# A nanobody against the allosteric domain of LeuA

The target was the allosteric (dimerisation) domain of a 2-isopropylmalate synthase LeuA protein from Chitinophagaceae, and the binder was a nanobody. All structures and binding effects here were computed, not measured, and may be mistaken.

Target sequence: MKNSYLMHIDEQTTQGIPLEDISFLSSFKANLLEELLEEISVVEVTLSNPGSNEVAALIKVGAQSGEYTGYSVAIRWEAAIAKAFESIRYHIDLIANSPVKENIN

Starting design: QVQLQESGGGLVQAGGSLRLSCTVSGRRPKYLLLGWFRQAAGKGREFVAAMRWNNGVTYHTDSVKGRFTISKDSAKNTMYLQMNSLKPEDTAVYYCAHLNFLRRTLTPESALNWGQGTQVTVSS

Folding the sequences together gives this model.
Amino acid sequence: MKNSYLMHIDEQTTQGIPLEDISFLSSFKANLLEELLEEISVVEVTLSNPGSNEVAALIKVGAQSGEYTGYSVAIRWEAAIAKAFESIRYHIDLIANSPVKENIN
Amino acid sequence: QVQLQESGGGLVQAGGSLRLSCTVSGRRPKYLLLGWFRQAAGKGREFVAAMRWNNGVTYHTDSVKGRFTISKDSAKNTMYLQMNSLKPEDTAVYYCAHLNFLRRTLTPESALNWGQGTQVTVSS
């Protein structure tokens, strides 16, 4: 998979999930975000265990406009990553369809 | 990256009209906030008007409301600024800008990319 951005993966789970599997799924999801945004420069993926039976995914996506963060917990690591990316997408969709304020407070 | 090119500037007498165009090309995201700014000689760039491409919502600075209208032609990937009832104080270089919608301000600091500018001169 060829990416226009740097991928940084920090796998901290007790499962020892292969980095290439994490990279593949995360790259697929990040490429979908590029359809919504200007060019992404970096994607950071952190997987950890918040409890004995769950995986937490913390996703940070860096772009020219700023940094986007998503977080999710799920039983399967694939789901945790997917939901964290969907959190980012959801926020982007919300902001993009909200009024621009001239004097922000 | 979104690429922007302005056209349509020129010399016009007070009371006249001009239509500026901003052609959008290159990599184009789904959510696009585009704006018009202007810079008079010796001054900073100031906001004129903006449009959300996906839903057509527009914004105008108070001094141009009722005289300037922002619009688009999606088939041509072009945003327009129709300028009517022009005044000498409208004289400036007009810039098209791709604005960061997350900054939630319509200021030059929100611009991610700029066009080259087009000169508008309104003679009295």
């Amino acid at each position: 998979m060829k990416n226009s951005y740097l991928m940084h993966i920090d796998e901290q789970t007790t499962q020892g999930i292969p980095l290439e599997d994490i990279s593949f799924l995360s790259s697929f999801k990040a490429n979908l975000l590029e359809e919504l945004l200007e060019e992404i420069s970096v994607v950071e993926v952190t997987l950890s265990n918040p409890g004995s039976n769950e995986v937490a995914a913390l996703i940070k996506v860096g772009a020219q406009s700023g940094e986007y963060t998503g977080y999710s917990v799920a039983i399967r690591w694939e789901a945790a990553i997917a939901k964290a990316f969907e959190s980012i997408r959801y926020h982007i969709d919300l902001i993009a369809n909200s009024p621009v304020k001239e004097n922000i407070n | 990256q979104v690429q922007l090119q302005e056209s349509g500037g020129g010399l016009v007498q007070a009371g006249g009209s001009l239509r500026l165009s901003c052609t959008v090309s290159g990599r184009r995201p789904k959510y696009l906030l585009l704006g018009w700014f202007r810079q008079a000689a010796g001054k900073g760039r100031e906001f004129v008007a903006a449009m959300r491409w996906n839903n057509g919502v527009t914004y105008h600075t108070d001094s141009v409301k009722g005289r300037f209208t922002i619009s688009k032609d999606s088939a041509k990937n072009t945003m327009y600024l129709q300028m009517n009832s022009l005044k000498p104080e409208d004289t400036a270089v007009y810039y098209c800008a791709h604005l960061n919608f997350l900054r939630r301000t319509l200021t030059p600091e929100s611009a991610l990319n700029w066009g080259q500018g087009t000169q508008v001169t309104v003679s009295s």

Numbering runs sequentially along each chain, with no antibody scheme. Target residues are labelled as such, and all others are the binder's.

In the starting design, CDR1 lay along target residues E34 to L37, with Y31 reaching across to the helix carrying target I92, D93 and A96. CDR2 met the end of that helix and the tail beyond it. CDR3 spanned the same helix, the tail, and the region from target Q64 to Y68.

## The helix and its tail

Round 1 tried Y31W+R52Q+Y59F, and there was reason to expect binding about as strong as before. In CDR1, tryptophan stayed against target L36 and A96 but gave up target I92 and the hydrogen bond to target D93. In CDR2, glutamine lost arginine's bonds to the backbone of target A96 and S98, while F59 touched target V100 and E102. The pose shifted, and new hydrogen bonds to target E38 and Q64 may have offset the losses. The starting design remained the running best.

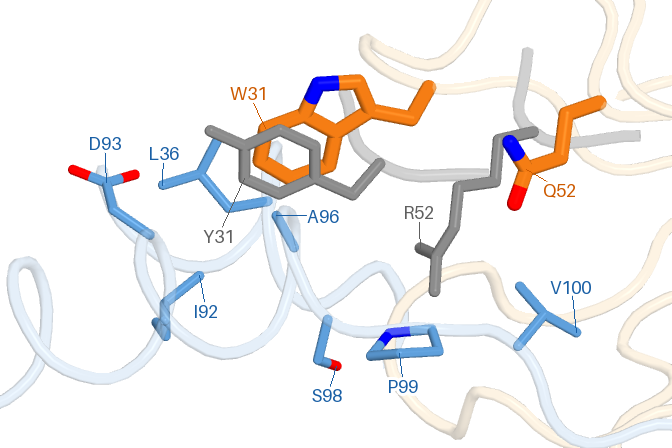
Y31W and R52Q near target L36, D93, A96 and S98, with old side chains gray, new ones orange and target residues blue. Here and below, any dashes link polar atoms that lie close in one sampled model; the discussion ignores those that don't recur across predictions.

Round 2 tested R52K+F101L+T105Y against the target and gave a predicted gain in affinity. Lysine kept the bonds to the backbone of target A96 and S98, as suits a positive group at a helix end with free carbonyls. In CDR3, L101 retained target A96 but let go of target I95. Y105 rested against target K101, which threonine had only grazed, and L106 gained a backbone bond to that residue. A closer hold on the tail may explain the gain, though no edit was isolated. All three were carried forward.

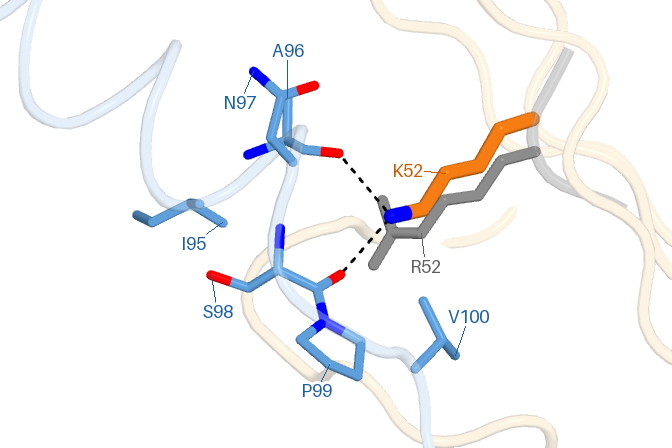
R52K beside target A96, N97 and S98.

## CDR3 and the surfaces around it

Round 3 made L112D, and predicted affinity fell far below the running best. This CDR3 leucine had lain against target Q64 and bonded to it through its backbone. Aspartate lost both interactions and placed a negative charge near target E38. Repulsion and the loss of nonpolar contact probably both mattered, and the edit was dropped.

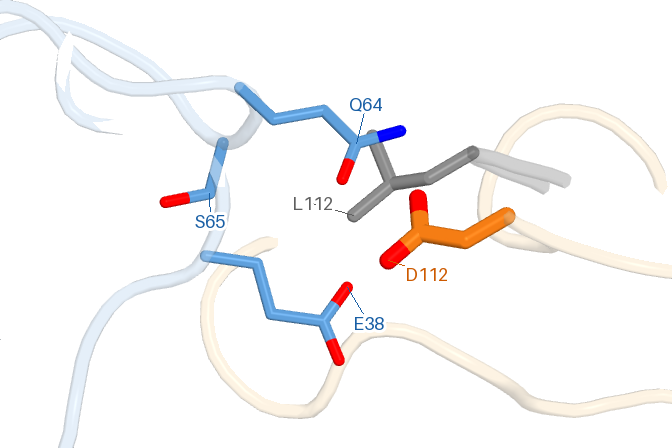
L112D among target E38, Q64 and S65.

Round 4 introduced L102Y, which was expected to leave binding about unchanged. Leucine, in CDR3, had covered target S65, G66, Y68 and I95. Tyrosine kept most of this, reached target I92 and bonded to the backbone of target L36, but CDR1 lost contacts with target E34, L36 and L37. The site seemed to accommodate a ring without net benefit, so leucine stayed.

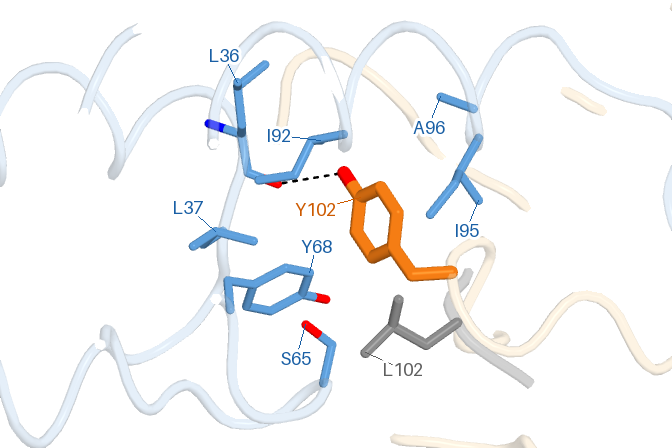
L102Y with target L36, S65, Y68, I92 and I95.

Round 5 brought L33I+R103K and a computed gain in affinity. In CDR1, L33 had touched target V100, whereas isoleucine made no lasting contact. In CDR3, R103 had no steady partner and lysine only brushed target V100. Nearby, L101 moved from target A96 to I95. These small changes do not clearly explain the gain. Both edits joined the running best.

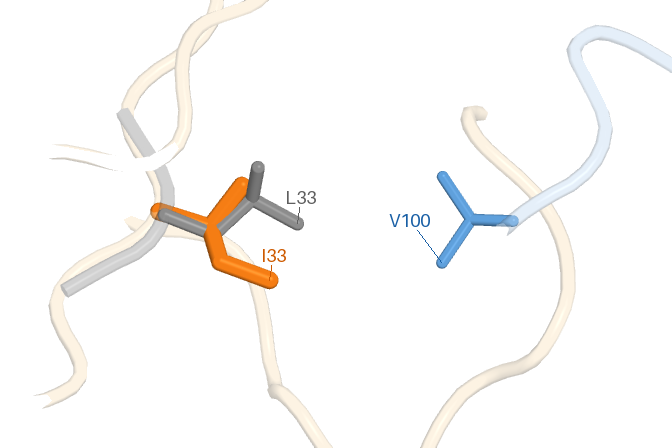
L33I near target V100.

Round 6 combined H98W+N100S+R104H in CDR3, and modelled affinity diminished. Tryptophan made fuller contact with target E38, and H104 added contact with target I95 while keeping the backbone bond to target K101. The shorter serine, however, lost asparagine's hydrogen bond to the backbone of target S65. That loss was a plausible but unisolated cause, and none of the edits was kept.

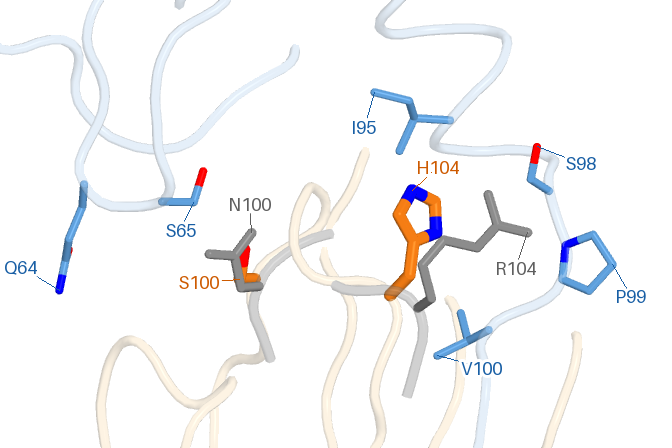
R104H and N100S with target Q64, S65, I95 and V100.

Round 7 tried Y59W+L102V, with reason to expect much weaker binding. In CDR2, tryptophan touched target V100 as tyrosine had. Valine still met target S65 and Y68 but no longer reached target G66 or I95. Position 102 may need the length that leucine and tyrosine share, although the edit at 59 could also have contributed. The pair was discarded.

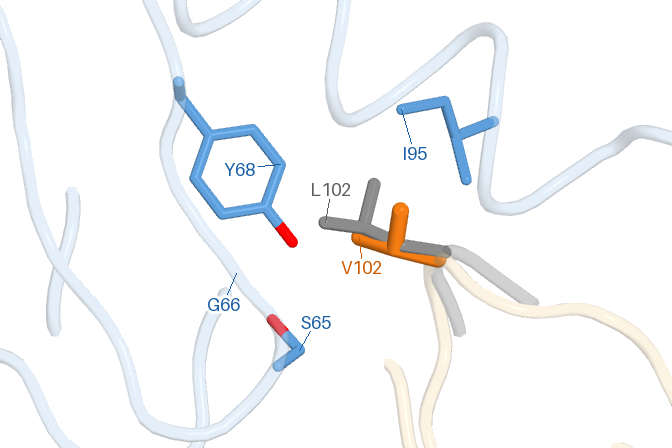
L102V with target S65, G66, Y68 and I95.

## CDR1 along the target's helices

Round 8 tested Y31V+Y59L and gave a large predicted loss in affinity. Y31 had bridged target L36, I92, D93 and A96, while Y59 had covered target V100. With both rings replaced by smaller aliphatic groups, the binder could not be placed reliably, so its new contacts were unknown. Both tyrosines stayed.

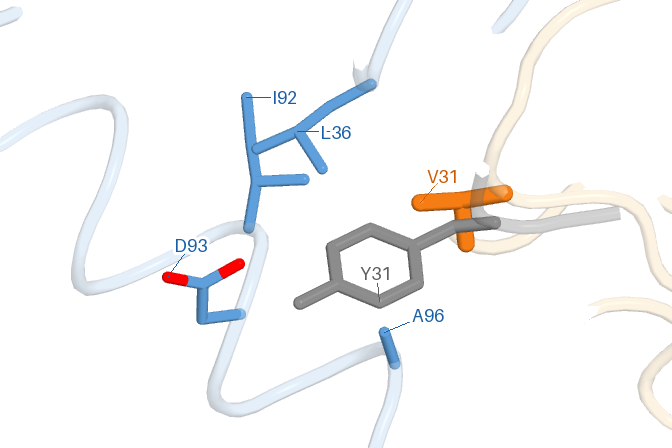
Y31V with target L36, I92, D93 and A96.

Round 9 made Y31F+N54I, and expected affinity dropped far below the running best. Phenylalanine kept the ring contacts but lost the hydrogen bond to target D93 and the backbone bond to target L36. In CDR2, N54 had only grazed target N97, and isoleucine had no steady partner. The tyrosine hydroxyl may be valuable in this pose, though N54I was not tested alone and the shifted design of round 1 managed without the D93 bond. Neither edit was kept.

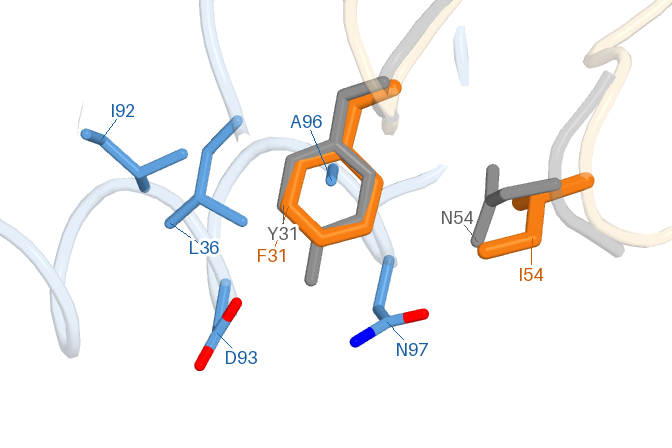
Y31F and N54I near target L36, D93, A96 and N97.

Round 10 introduced P29R+Y59R+L102V, which was predicted to weaken binding greatly. P29 had rested against target L37 and E38, Y59 against target V100, and L102 against the patch around target Y68 and I95. No dependable pose emerged. Arginine might seem suited to an acidic target, but here it twice replaced a largely nonpolar contact, and position 102 was shortened too. The cause could not be singled out, and the set was dropped.

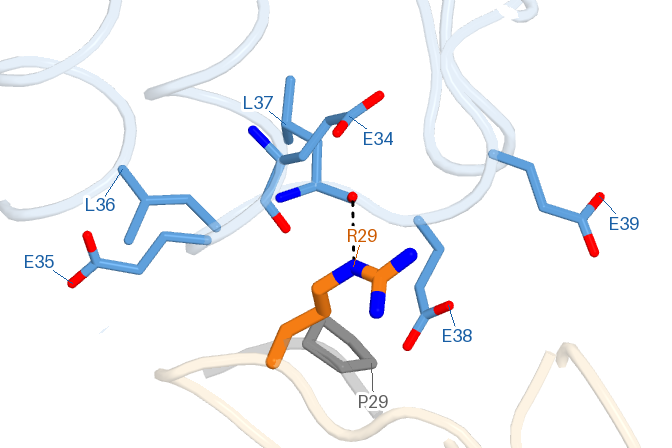
P29R beside the target stretch from E34 to E39.

Round 11 brought K30S+L101V+Y105N and a steep computed loss in affinity. Serine preserved the contacts with target E35 and L36 and added a bond to the backbone of target E35. In CDR3, valine met target A96 instead of I95. Asparagine scarcely reached target K101, whereas tyrosine had spread over target K101, N103 and I104. The smaller CDR3 side chains seemed the likelier cause, and the running best stood.

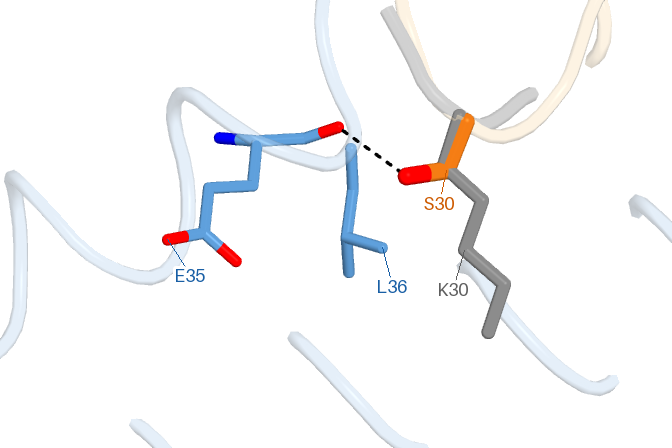
K30S beside target E35 and L36.

## CDR3 from the tail to target Q64

Round 12 made R104W, and modelled affinity diminished sharply. Tryptophan kept the backbone bond to target K101 and added contact with target V100. However, L102 lost target I95, and L106 no longer rested against target K101. The bulky ring apparently gained its own contact at its neighbours' expense, so arginine stayed.

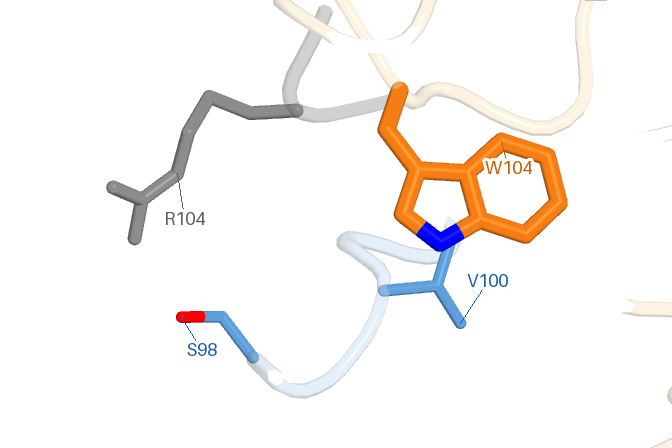
R104W near target S98 and V100.

Round 13 tried R27S+Y59F+L101M, with reason to expect weaker binding. In CDR1, serine lost all of arginine's contacts, including hydrogen bonds to the backbone of target E34 and L37. P29 also left target L37. Phenylalanine still covered target V100, and methionine reached target I92 as well as I95. The loosening of CDR1 may have outweighed that extra contact, and the edits were set aside.

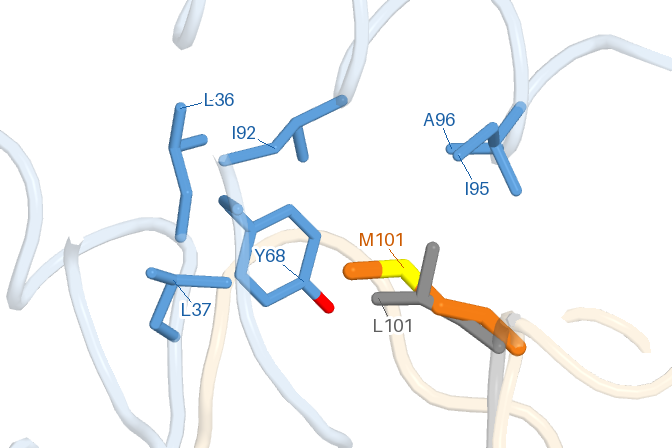
L101M with target L36, Y68, I92 and I95.

Round 14 tested L112M and gave a predicted gain in affinity. Like leucine, methionine lay against target Q64 and S65 and bonded to target Q64 through its backbone. Its neighbour N113 gained a hydrogen bond to the same residue. A flexible, uncharged side chain may have let this end of CDR3 settle more closely, without the repulsion aspartate faced. The edit entered the running best.

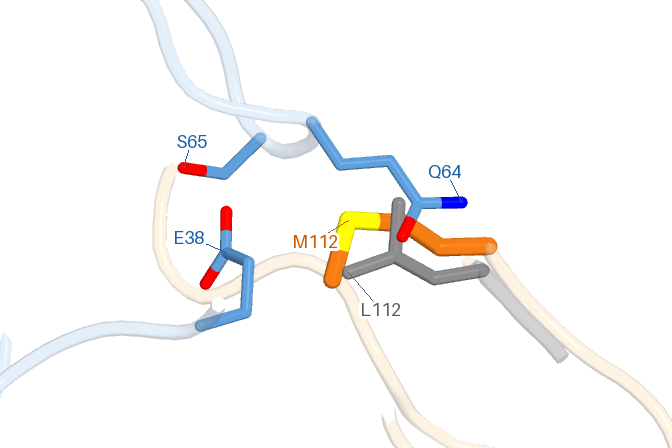
L112M among target E38, Q64 and S65.

## The CDR1 and CDR2 contacts

Round 15 combined K30R+K52I, and expected affinity fell far below the running best. K30 had touched target L36 and bonded backbone to backbone with target E35. K52 had bonded to the backbone of target A96 and S98, which an isoleucine side chain cannot do. The variant had no reliable pose. Burying those backbone groups under a nonpolar residue might be costly, though glutamine had lost the bonds in round 1 with little net effect and K30R could share responsibility. Both lysines stayed.

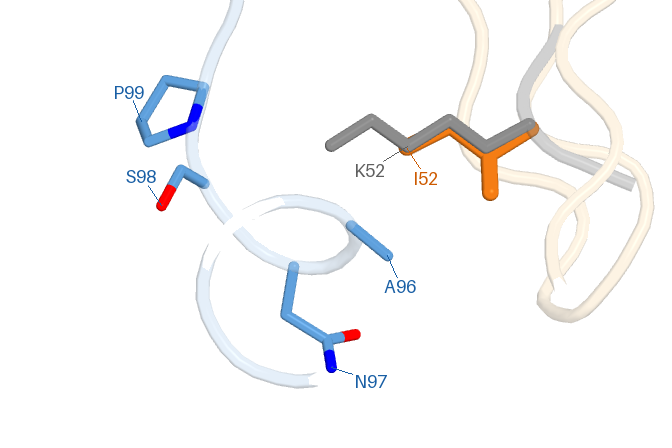
K52I near target A96, N97 and S98, with the variant laid onto the earlier design's pose.

Round 16 introduced P29V+Y31L+R104V, which was predicted to make binding much weaker. It replaced the proline against target L37 and E38, the ring between the target's helices, and the arginine bonded to target P99 and K101. Again the placement was too uncertain to show contacts. As in round 8, this accompanied an aliphatic residue at 31, suggesting a need for a ring without proving it. The set was discarded.

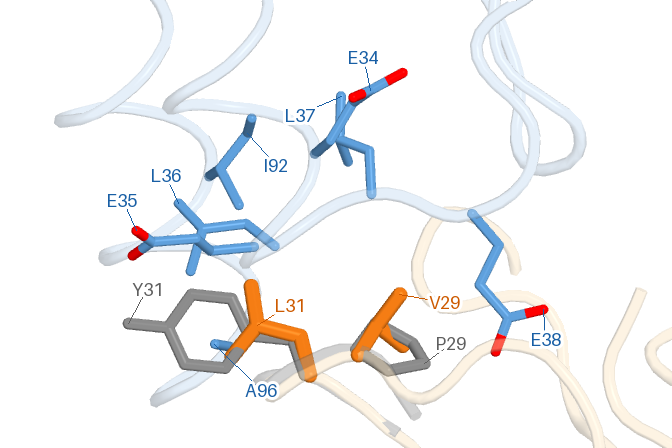
Y31L and P29V with target L36, L37, E38, I92 and A96.

Round 17 tested Y59W alone and gave a computed loss in affinity. Both rings lay against target V100, so the contacts do not explain the difference. The result did suggest that tryptophan contributed to the larger loss in round 7. Tyrosine was retained.

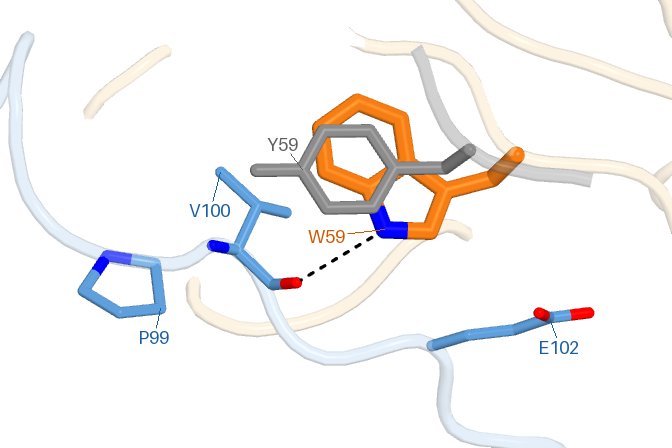
Y59W near target P99, V100 and E102.

## The nonpolar residues of CDR3

Round 18 made L101V+L106M, and predicted affinity diminished greatly. As in round 11, valine exchanged target I95 for A96. L106 had lain along target V100, K101 and E102, with a backbone bond to target K101, but methionine merely brushed target I104. Release of the tail was a likely cause, with valine possibly adding to it. Both leucines stayed.

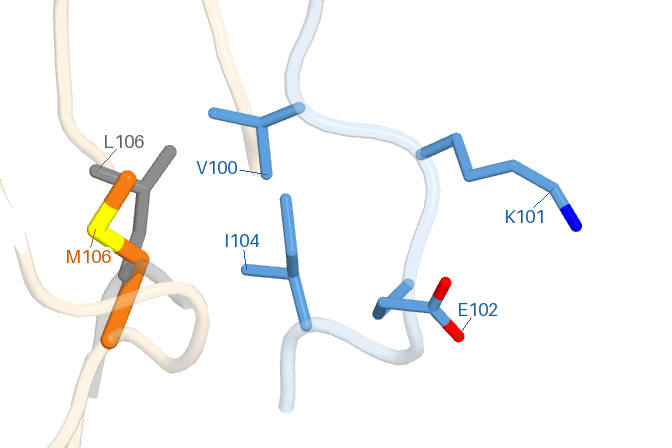
L106M with target V100, K101, E102 and I104.

Round 19 tried L101F+L102A+Y105V, with reason to expect weaker binding. Phenylalanine spread over target L37, S65, I92, I95 and A96, while alanine hardly reached the patch that L102 had filled. Valine kept target K101 but lost target N103 and I104, and CDR1 lost contacts with target L36 and L37. The larger ring apparently could not make up for these losses, and the edits were dropped.

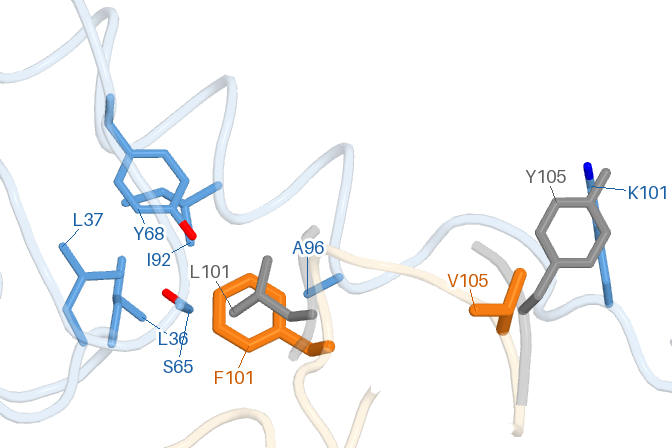
L101F and Y105V with target L37, S65, I92, A96 and K101.

## What this target wants from a binder

The best design overall came from round 14 and carried L33I+R52K+F101L+R103K+T105Y+L112M. It was predicted to bind far better than the starting design, with a confidently modelled interface.

Final design: QVQLQESGGGLVQAGGSLRLSCTVSGRRPKYLILGWFRQAAGKGREFVAAMKWNNGVTYHTDSVKGRFTISKDSAKNTMYLQMNSLKPEDTAVYYCAHLNLLKRYLTPESAMNWGQGTQVTVSS

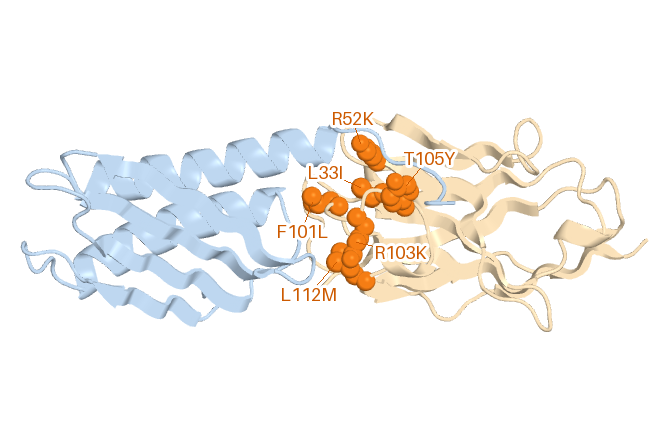
The whole final complex, with the target pale blue, the binder pale orange and side chains that differ from the start shown as orange spheres.

In CDR1, the predictions favored tyrosine at 31, between target L36 and the helix carrying D93, supported by P29 and the reach of R27 to the target's backbone. In CDR2, they favored a long hydrogen-bond donor such as lysine at 52 for the helix end, and tyrosine at 59 over target V100.

In CDR3, they favored N100 bonding to target S65, and nonpolar side chains of at least leucine's length at 101 and 102, around target I95 and Y68. R104, Y105 and L106 held the target's tail through backbone bonds and broad side-chain contact. Methionine was preferred at 112, beside target Q64.

The clearest things to avoid, each predicted from a single edit, were aspartate at 112 near target E38 and tryptophan at 59 or 104. Combined edits also argued, less directly, against aliphatic residues at 31, isoleucine at 52, and small side chains at 101, 102 and 105.